Reading the interface of a minibinder against a DUF4174 protein

A protein surface that mixes charged and greasy side chains poses a chemical problem: a binder must cover the nonpolar parts while leaving each nearby charge either a partner or access to water. This site, on a DUF4174 domain-containing protein from Rhodobacterales, sets tryptophan, proline and methionine among arginines, lysines and an aspartate.

Target sequence: MKNFTKIVLACGAALSALTLSQAQAADRVGEALAPDMATLERYRWQARPVLIFAPSPEDPSYRAATAQLAALRDGLAERDIVVLVDTDPDAGGALRDRLGAEGFEMLLVGKDGGVKMRAGEVIAPETLFATIDRMPMRQREMQE

Starting minibinder, 74 residues: GEIEIDVIIIDDDTLLVNVEGVTRRYNVLKKEFEDLLKELDEKHPKSKVTIEDLRTGKTKTETIELEALLSLFF

Predicted complex (target, then binder):
């Protein structure tokens, strides 16, 4: 009887460590935009970039946006969404300059490279998904 | 170079597309149409597209940039 109690407590501690590890991985959605990346041509026909510009990594809107997206990784992958982030205005990122991004901004870019949404506030993942799911190319993808 | 592209909308999913005098029928939900649009964008990105919409009972003709056509589907 006592051996199962010890096993449960050890499993509980291990599960706590796993839960913490998954939470840290979930908070890491988004790849940093290289400062010299001036176009999104590499993503054309391959992916739907979601761009997040913020004044710092501690920006509350940036943290909220990435946390919400991280909670929905399967939905991101299903729609070929890549999250690209720039939280350092002082780095002089080429795409930030080209787009004229200031403060917190969030954009959805289609597979054709066109800007489909742009907001100075967090765009809910459900809004991103609904916008993508209305596109004829997305509707074809869902029938495969 | 720029080419002449004519599109006739027959129904919600069906287009007749004329490219350089060759007319073909496309379903907008099939890969063949997606591949056509990508090829036109690669080879003739500055082209104009003339669209005739037969669905409404009023024939309307509109000319748009190829980029604007792409934005309807991607």

Every structure and binding outcome here is computed, and none is measured.

At the start, the binder's first helix lays Lys31 against target Arg140, Glu34 against target Met137 and Lys38 against target Trp45. Its Glu34 and Asp41 form salt bridges to target Arg140 and Arg44, respectively. At the binder's C-terminus, Phe73 and Phe74 together meet target Trp45, Asp112, Pro136 and Met137. All mutations are in the binder, and each variant is compared with the parent sequence, meaning the best design up to that point.

Q: Binder Asp41 pairs with target Arg44, while Glu52, on a binder strand, has no lasting target contact. What do Asp41→Tyr and Glu52→Lys do?

A: Predicted affinity rises sharply, and this variant becomes the parent sequence. Tyr41 lies against target Arg44 and Trp45, while Lys52 stays off the interface. An aromatic ring suits the flat faces of arginine and tryptophan, so the tyrosine is the likelier cause, though neither mutation is tested alone.

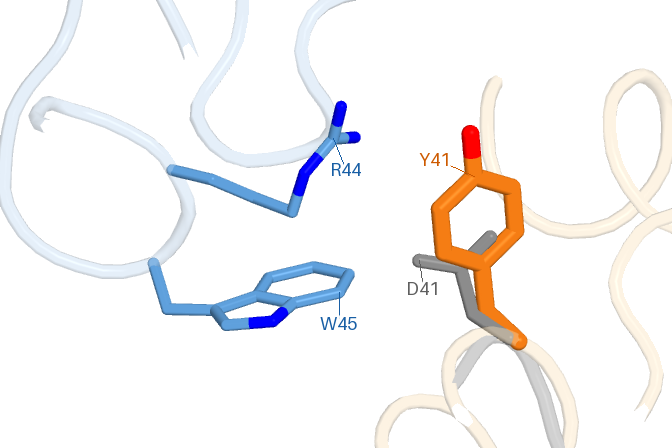
Asp41→Tyr beside target Arg44 and Trp45, with the old binder laid onto the new pose, the old side chain gray, the new one orange and target residues blue. In every panel, a dashed line is a polar contact in that particular model; some don't hold up in repeat predictions, and the text doesn't count them.

Q: In the binder's second helix, Glu67 grazes target Asp112, and Leu70 grazes target Trp45 and Asp112. How do Glu67→Ala and Leu70→Val fare?

A: Predicted affinity is about the same, so the parent sequence stays. Ala67 leaves the interface, Val70 rests on target Trp45, and binder Ser71 gains a hydrogen bond to target Lys116. Binder Tyr41 loses its contact with target Arg44, so the changes may cancel.

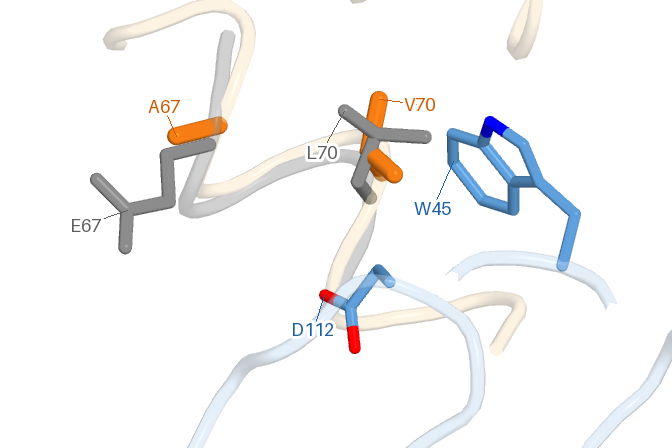
Leu70→Val and Glu67→Ala near target Trp45 and Asp112.

Q: What happens with Leu70→Val alone, replacing the leucine that brushes target Trp45 and Asp112?

A: Predicted affinity holds roughly level, and the mutation is set aside. The pose shifts, bringing Val70 against target Asp112. Again binder Ser71 gains a bond to target Lys116 as Tyr41 leaves target Arg44, suggesting an even trade.

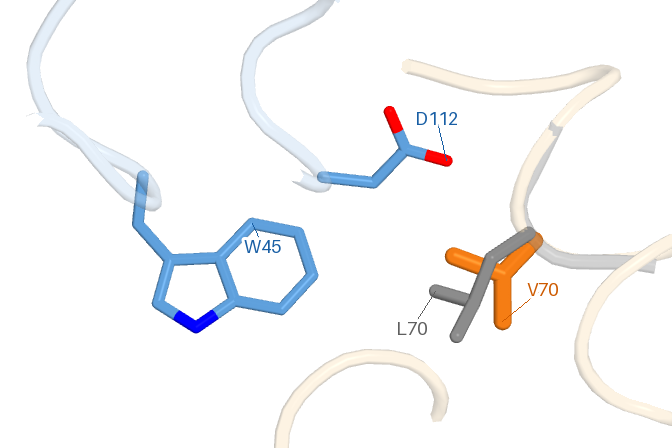
Leu70→Val with target Trp45 and Asp112.

Q: And Glu67→Ala alone, removing an acid that skims target Asp112?

A: There is no clear predicted gain or loss, and the parent sequence stands. Ala67 makes no lasting contact, so this marginal meeting of two acids probably matters little.

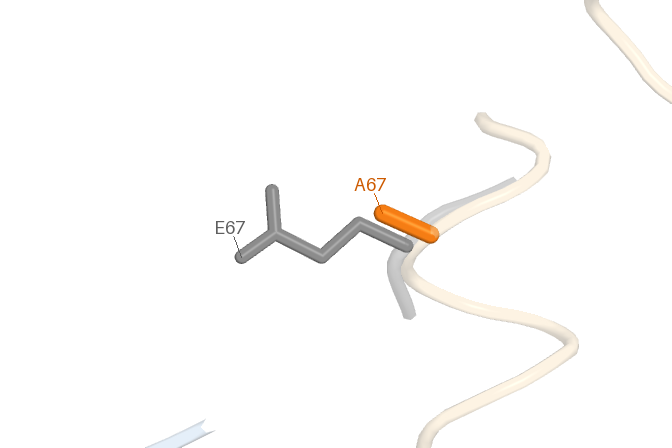
Glu67→Ala, with no target residue near enough to draw.

Q: Binder Asn27 is off the interface, and loop residue Leu29 lightly meets target Pro136, Gln139, Arg140 and Gln143. What follows from Asn27→Lys and Leu29→Ile?

A: Predicted affinity falls. Lys27 finds no partner and Ile29 keeps the same light contacts. Elsewhere, binder Tyr41 parts from target Trp45, and binder Lys31 no longer holds its charge close to target Arg140. These shifts do not clearly explain the loss.

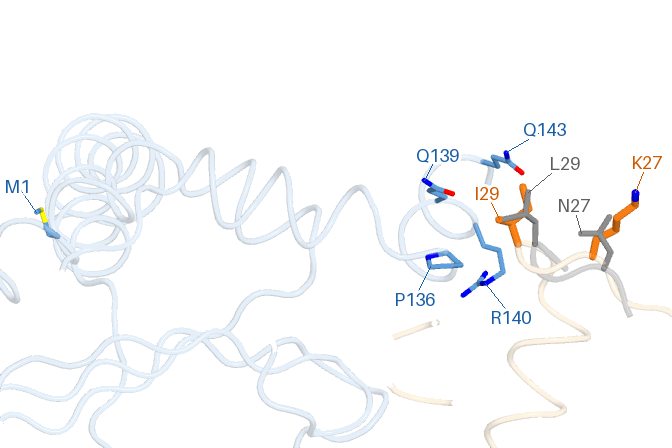
Leu29→Ile and Asn27→Lys near target Pro136, Gln139, Arg140 and Gln143.

Q: Binder Asp13 has no target partner, Ser71 makes a backbone hydrogen bond to target Lys116, and Phe73 covers target Pro136 while bonding, backbone to backbone, with target Met137. What about Asp13→Glu, Ser71→Thr and Phe73→Tyr?

A: The result is a predicted loss. Both hydrogen bonds survive, Glu13 remains apart, and Tyr73 touches target Met137 as well as Pro136. A hydroxyl may be costly on this nonpolar patch, but the three mutations cannot be separated.

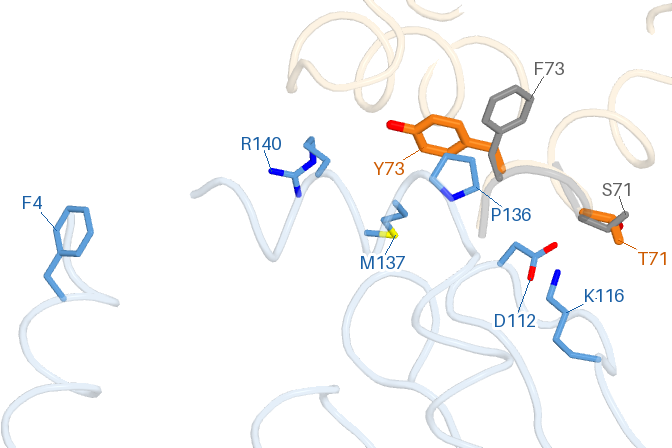
Phe73→Tyr and Ser71→Thr with target Asp112, Lys116, Pro136 and Met137.

Q: Binder Leu15 and Val28 do not engage the target, whereas Phe74 sits against target Trp45, Asp112 and Met137. How do Leu15→Met, Val28→Phe and Phe74→Tyr perform?

A: Predicted affinity decreases. Met15 stays out of contact, but Tyr74 adds target Lys111, Phe28 reaches target Pro136, and binder Phe33 meets target Met137. More contact need not help: burying a hydroxyl or fitting a bulky ring into a loop may cost more than it returns.

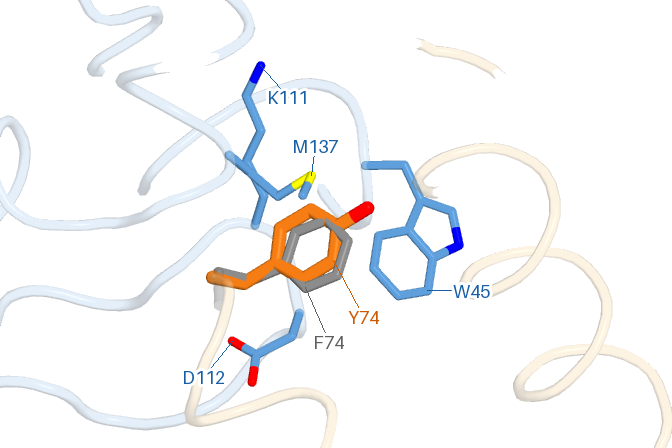
Phe74→Tyr among target Trp45, Lys111, Asp112 and Met137.

Q: Binder Glu34 touches target Met137 and forms a salt bridge to target Arg140, Glu42 hydrogen-bonds to target Trp45, and Phe73 engages target Pro136 and Met137. What comes of Glu34→Asp, Glu42→Lys and Phe73→Leu?

A: Predicted affinity falls steeply, and the binder can no longer be placed reliably. Shortening one acid and reversing the charge of another plausibly weakens polar anchors on a basic surface, though the leucine may contribute.

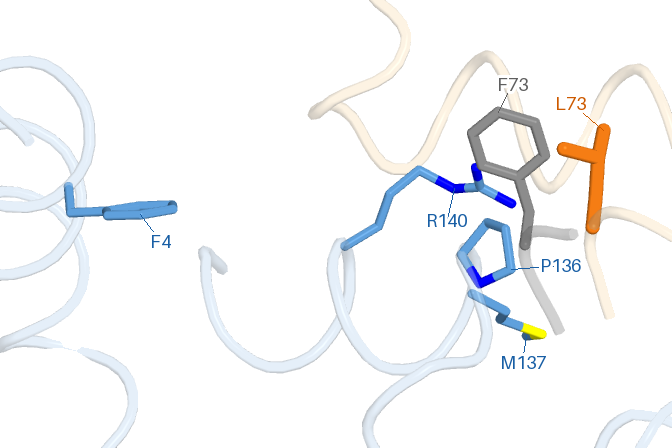
Phe73→Leu near target Phe4, Pro136, Met137 and Arg140.

Q: What does Phe73→Ile do by itself, where the phenylalanine covers target Pro136 and bonds to the backbone of target Met137?

A: Predicted affinity increases, and Ile73 joins the parent sequence. It keeps both interactions, so a compact aliphatic group appears sufficient against proline. Binder Tyr41 loses contact with target Trp45, and the like charges of binder Lys31 and target Arg140 separate. Both shifts also occur in a losing variant, leaving the cause uncertain.

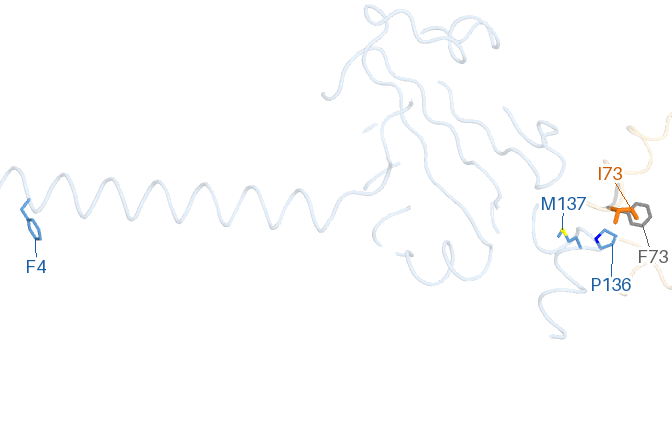
Phe73→Ile beside target Phe4, Pro136 and Met137.

Q: Binder Lys31 leans on target Arg140, Glu34 pairs with that arginine and touches target Met137, and Ile73 covers target Pro136. How do Lys31→Glu, Glu34→Phe and Ile73→Met fare?

A: They bring a predicted loss. Met73 preserves the isoleucine's contacts, and Phe34 spreads over target Pro136, Met137 and Arg140, while binder Leu29 loses the proline. Glu31 touches the arginine without replacing the salt bridge, whose absence is a plausible cause.

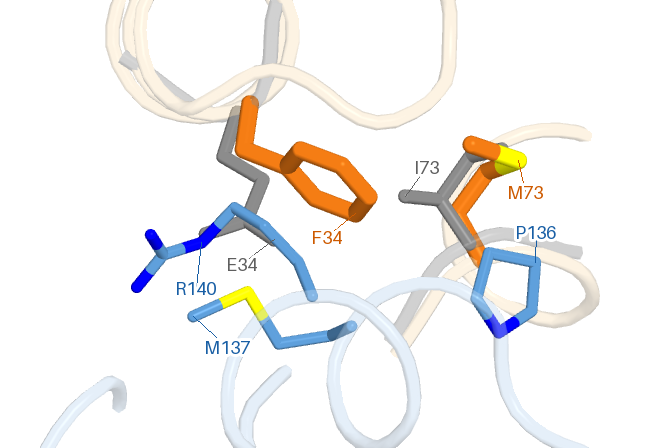
Glu34→Phe and Ile73→Met with target Pro136, Met137 and Arg140.

Q: Binder His44 and Leu54 lie in loops without target partners, and Ile73 rests on target Pro136. What results from His44→Pro, Leu54→Thr and Ile73→Phe?

A: Predicted affinity decreases greatly. Phe73 meets target Pro136 and Met137, and neither new loop residue reaches the target. Binder Leu29 and Leu70 lose their hold on target Pro136 and Trp45, respectively. The loop mutations may disturb the binder's fold, adding to the cost of undoing Ile73.

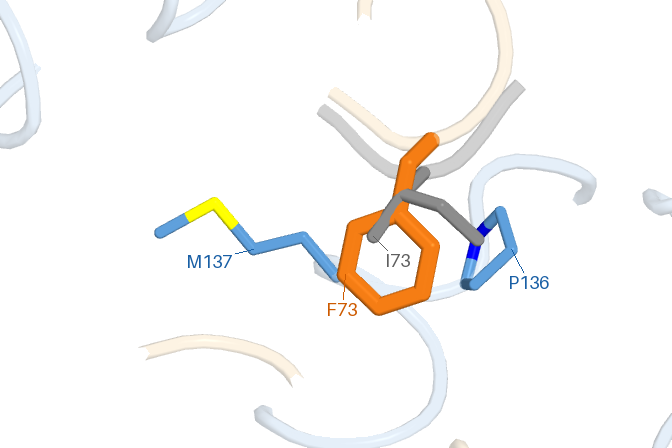
Ile73→Phe at target Pro136 and Met137, with the old binder laid onto the new pose.

Q: Binder Lys31 and Glu34 both contact target Arg140, the latter through a salt bridge. What is the effect of Lys31→Tyr and Glu34→Gln?

A: A large predicted loss follows, with no dependable binding arrangement. Glutamine has glutamate's length but lacks its charge, which again points to the salt bridge, although the bulk of Tyr31 could also be responsible.

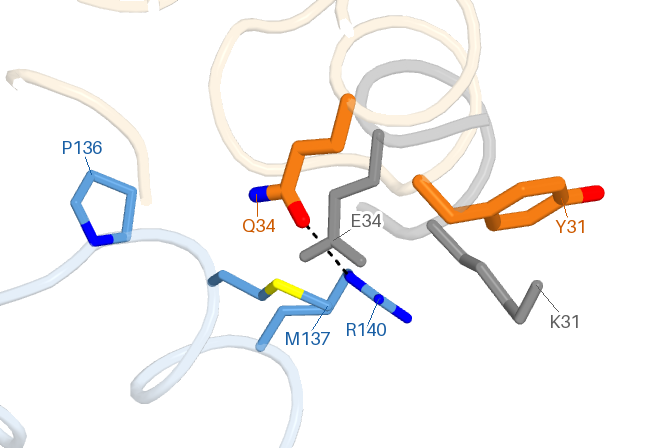
Glu34→Gln and Lys31→Tyr near target Pro136, Met137 and Arg140.

Q: Binder Lys38 lies against target Trp45. What does Lys38→Glu do?

A: Predicted affinity falls. Glu38 still touches the tryptophan, and binder Tyr41 regains contact with it. Glutamate offers the ring less hydrocarbon and no positive charge, and it may also repel Glu34 and Glu42 on its own helix.

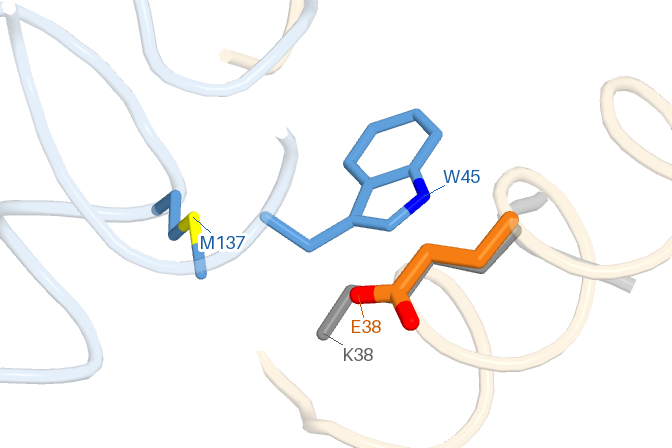
Lys38→Glu with target Trp45 and Met137.

Q: At the same contact with target Trp45, how does Lys38→Ala fare?

A: Predicted affinity falls sharply, and the binder's placement becomes uncertain. Alanine probably cannot reach the ring. Taken with the milder glutamate result, this suggests that side-chain length matters here as well as charge.

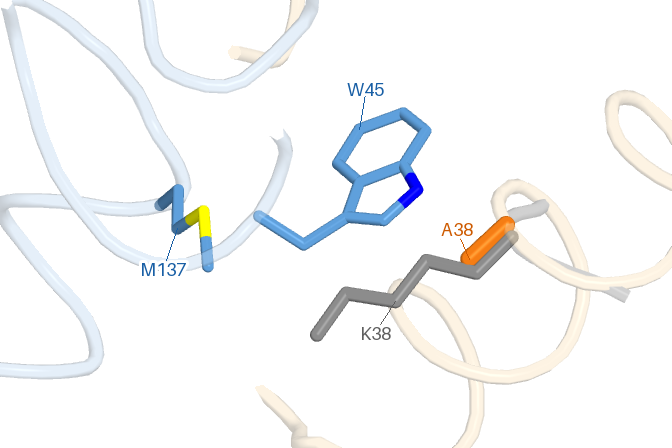
Lys38→Ala with target Trp45 and Met137.

Q: Binder Leu69 has no target partner, Leu70 now rests on target Trp45, and Ile73 covers target Pro136. What do Leu69→Phe, Leu70→Val and Ile73→Phe do together?

A: Predicted affinity rises, and all three enter the parent sequence. Phe69 stays off the target, Val70 only brushes target Trp45 and Asp112, and Phe73 keeps the isoleucine's interactions. Binder Tyr41 gains a hydrogen bond to target Arg44 and contact with target Trp45. Since Val70 is neutral and Phe73 trails isoleucine in an earlier background, Phe69 or the combination may reseat the helices.

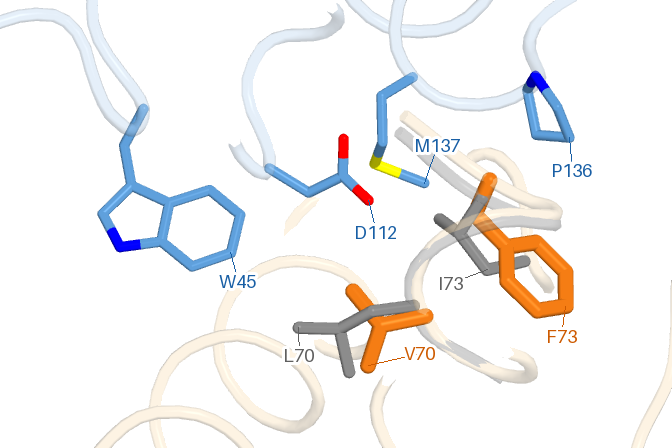
Ile73→Phe and Leu70→Val with target Trp45, Asp112, Pro136 and Met137.

Q: Binder Leu72 makes glancing contact with target Pro136. What happens with Leu72→Asn?

A: Predicted affinity decreases. Asn72 makes the same faint contact, so the interface offers no explanation. Asparagine is more polar and less suited to helices than leucine, and may unsettle the binder's second helix.

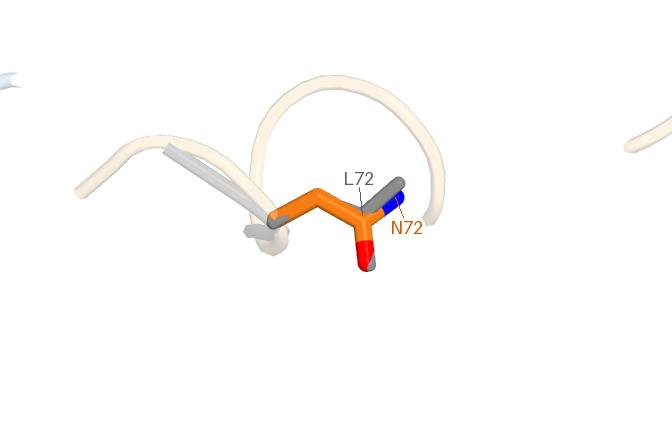
Leu72→Asn, with no target residue within drawing range.

Q: Binder Glu42 hydrogen-bonds to target Trp45, while Phe74 nestles among target Trp45, Asp112 and Met137 and bonds to the backbone of target Lys111. What about Glu42→Leu with Phe74→Trp?

A: The predicted loss is large. Leu42 drops out of the interface, and Trp74 touches all those target residues but lacks the backbone bond. New contacts from binder Phe33 to target Met137 and Ser71 to target Asp112 apparently cannot offset the missing hydrogen bonds.

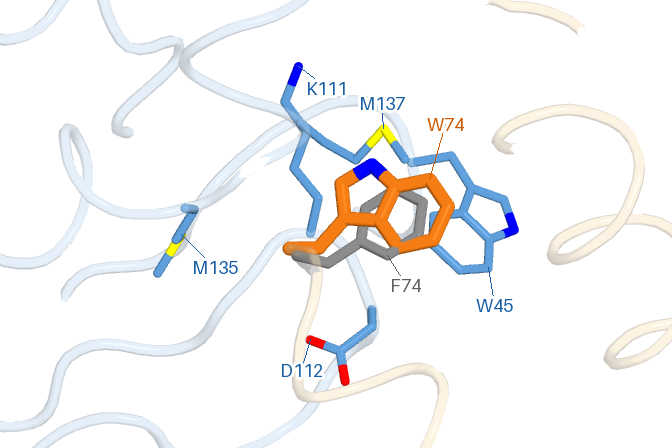
Phe74→Trp among target Trp45, Lys111, Asp112, Met135 and Met137.

Q: Binder Tyr41, Glu42 and Phe74 all contact target Trp45, and Tyr41 also bonds to target Arg44. How do Tyr41→Asp, Glu42→Trp and Phe74→His perform?

A: Predicted affinity decreases steeply, and no trustworthy complex emerges. Changing several partners of the target's tryptophan at once probably dismantles the packing around it, but no single mutation can be blamed.

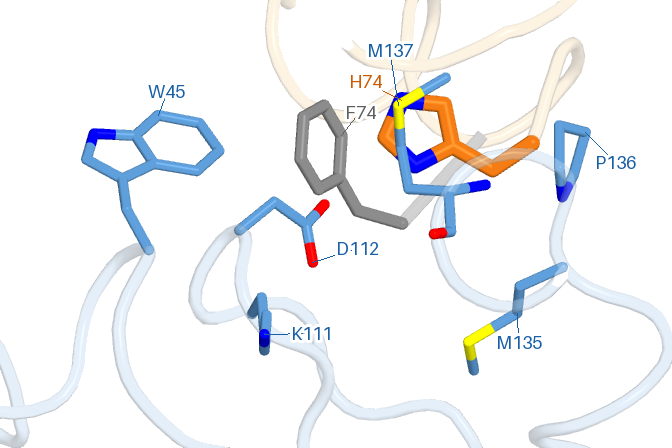
Phe74→His near target Trp45, Lys111, Asp112 and Met137, with the variant laid onto the earlier design's pose.

Q: Binder Tyr41 engages target Arg44 and Trp45, Glu65 lies in a strand off the interface, and Glu67 skims target Asp112. What follows from Tyr41→Leu, Glu65→Pro and Glu67→Ser?

A: Predicted affinity falls a long way. Leu41 keeps target Trp45 but loses both packing and the hydrogen bond with target Arg44, while contacts at the other two positions are unchanged. Losing the arginine is a likely cost, and proline may also distort the binder's strand.

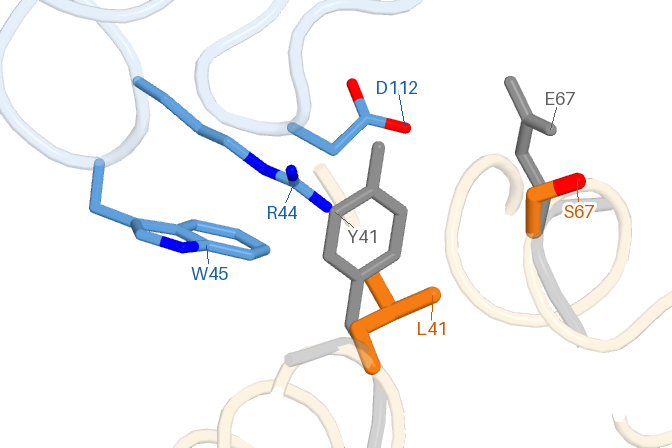
Tyr41→Leu and Glu67→Ser with target Arg44, Trp45 and Asp112.

The best design overall carries Asp41→Tyr, Glu52→Lys, Leu69→Phe and Leu70→Val, with position 73 back at its original phenylalanine. Its predicted affinity is far above that of the start, and its interface is modelled with confidence.

Final sequence: GEIEIDVIIIDDDTLLVNVEGVTRRYNVLKKEFEDLLKELYEKHPKSKVTIKDLRTGKTKTETIELEAFVSLFF

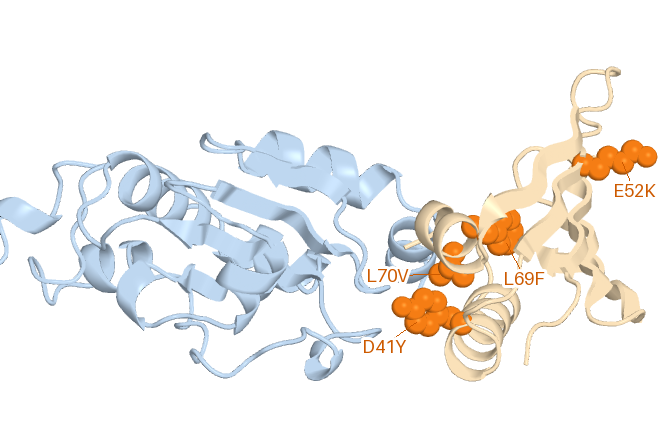
The whole final complex, with the target pale blue, the binder pale orange and side chains that differ from the start as orange spheres.

The predictions favor a binder that surrounds target Trp45 with a long lysine at 38, a hydrogen-bonding glutamate at 42, phenylalanine at 74 and a tyrosine at 41 that also engages target Arg44. On the neighboring patch, they favor glutamate at 34 to pair with target Arg140, and isoleucine or phenylalanine at 73 to cover target Pro136 alongside binder Leu29. Backbone hydrogen bonds link binder positions 71, 73 and 74 to target Lys116, Met137 and Lys111, respectively.

Single mutations argue against alanine or glutamate at binder position 38 and asparagine at 72. With less certainty, because the mutations come in groups, the predictions also disfavor replacing Glu34, Tyr41 or Glu42, putting larger or more polar rings at 73 or 74, and introducing prolines at binder positions 44 or 65. Overall, they favor preserving the salt bridge, the hydrogen bonds and the packing around the target's tryptophan over simply adding contacts.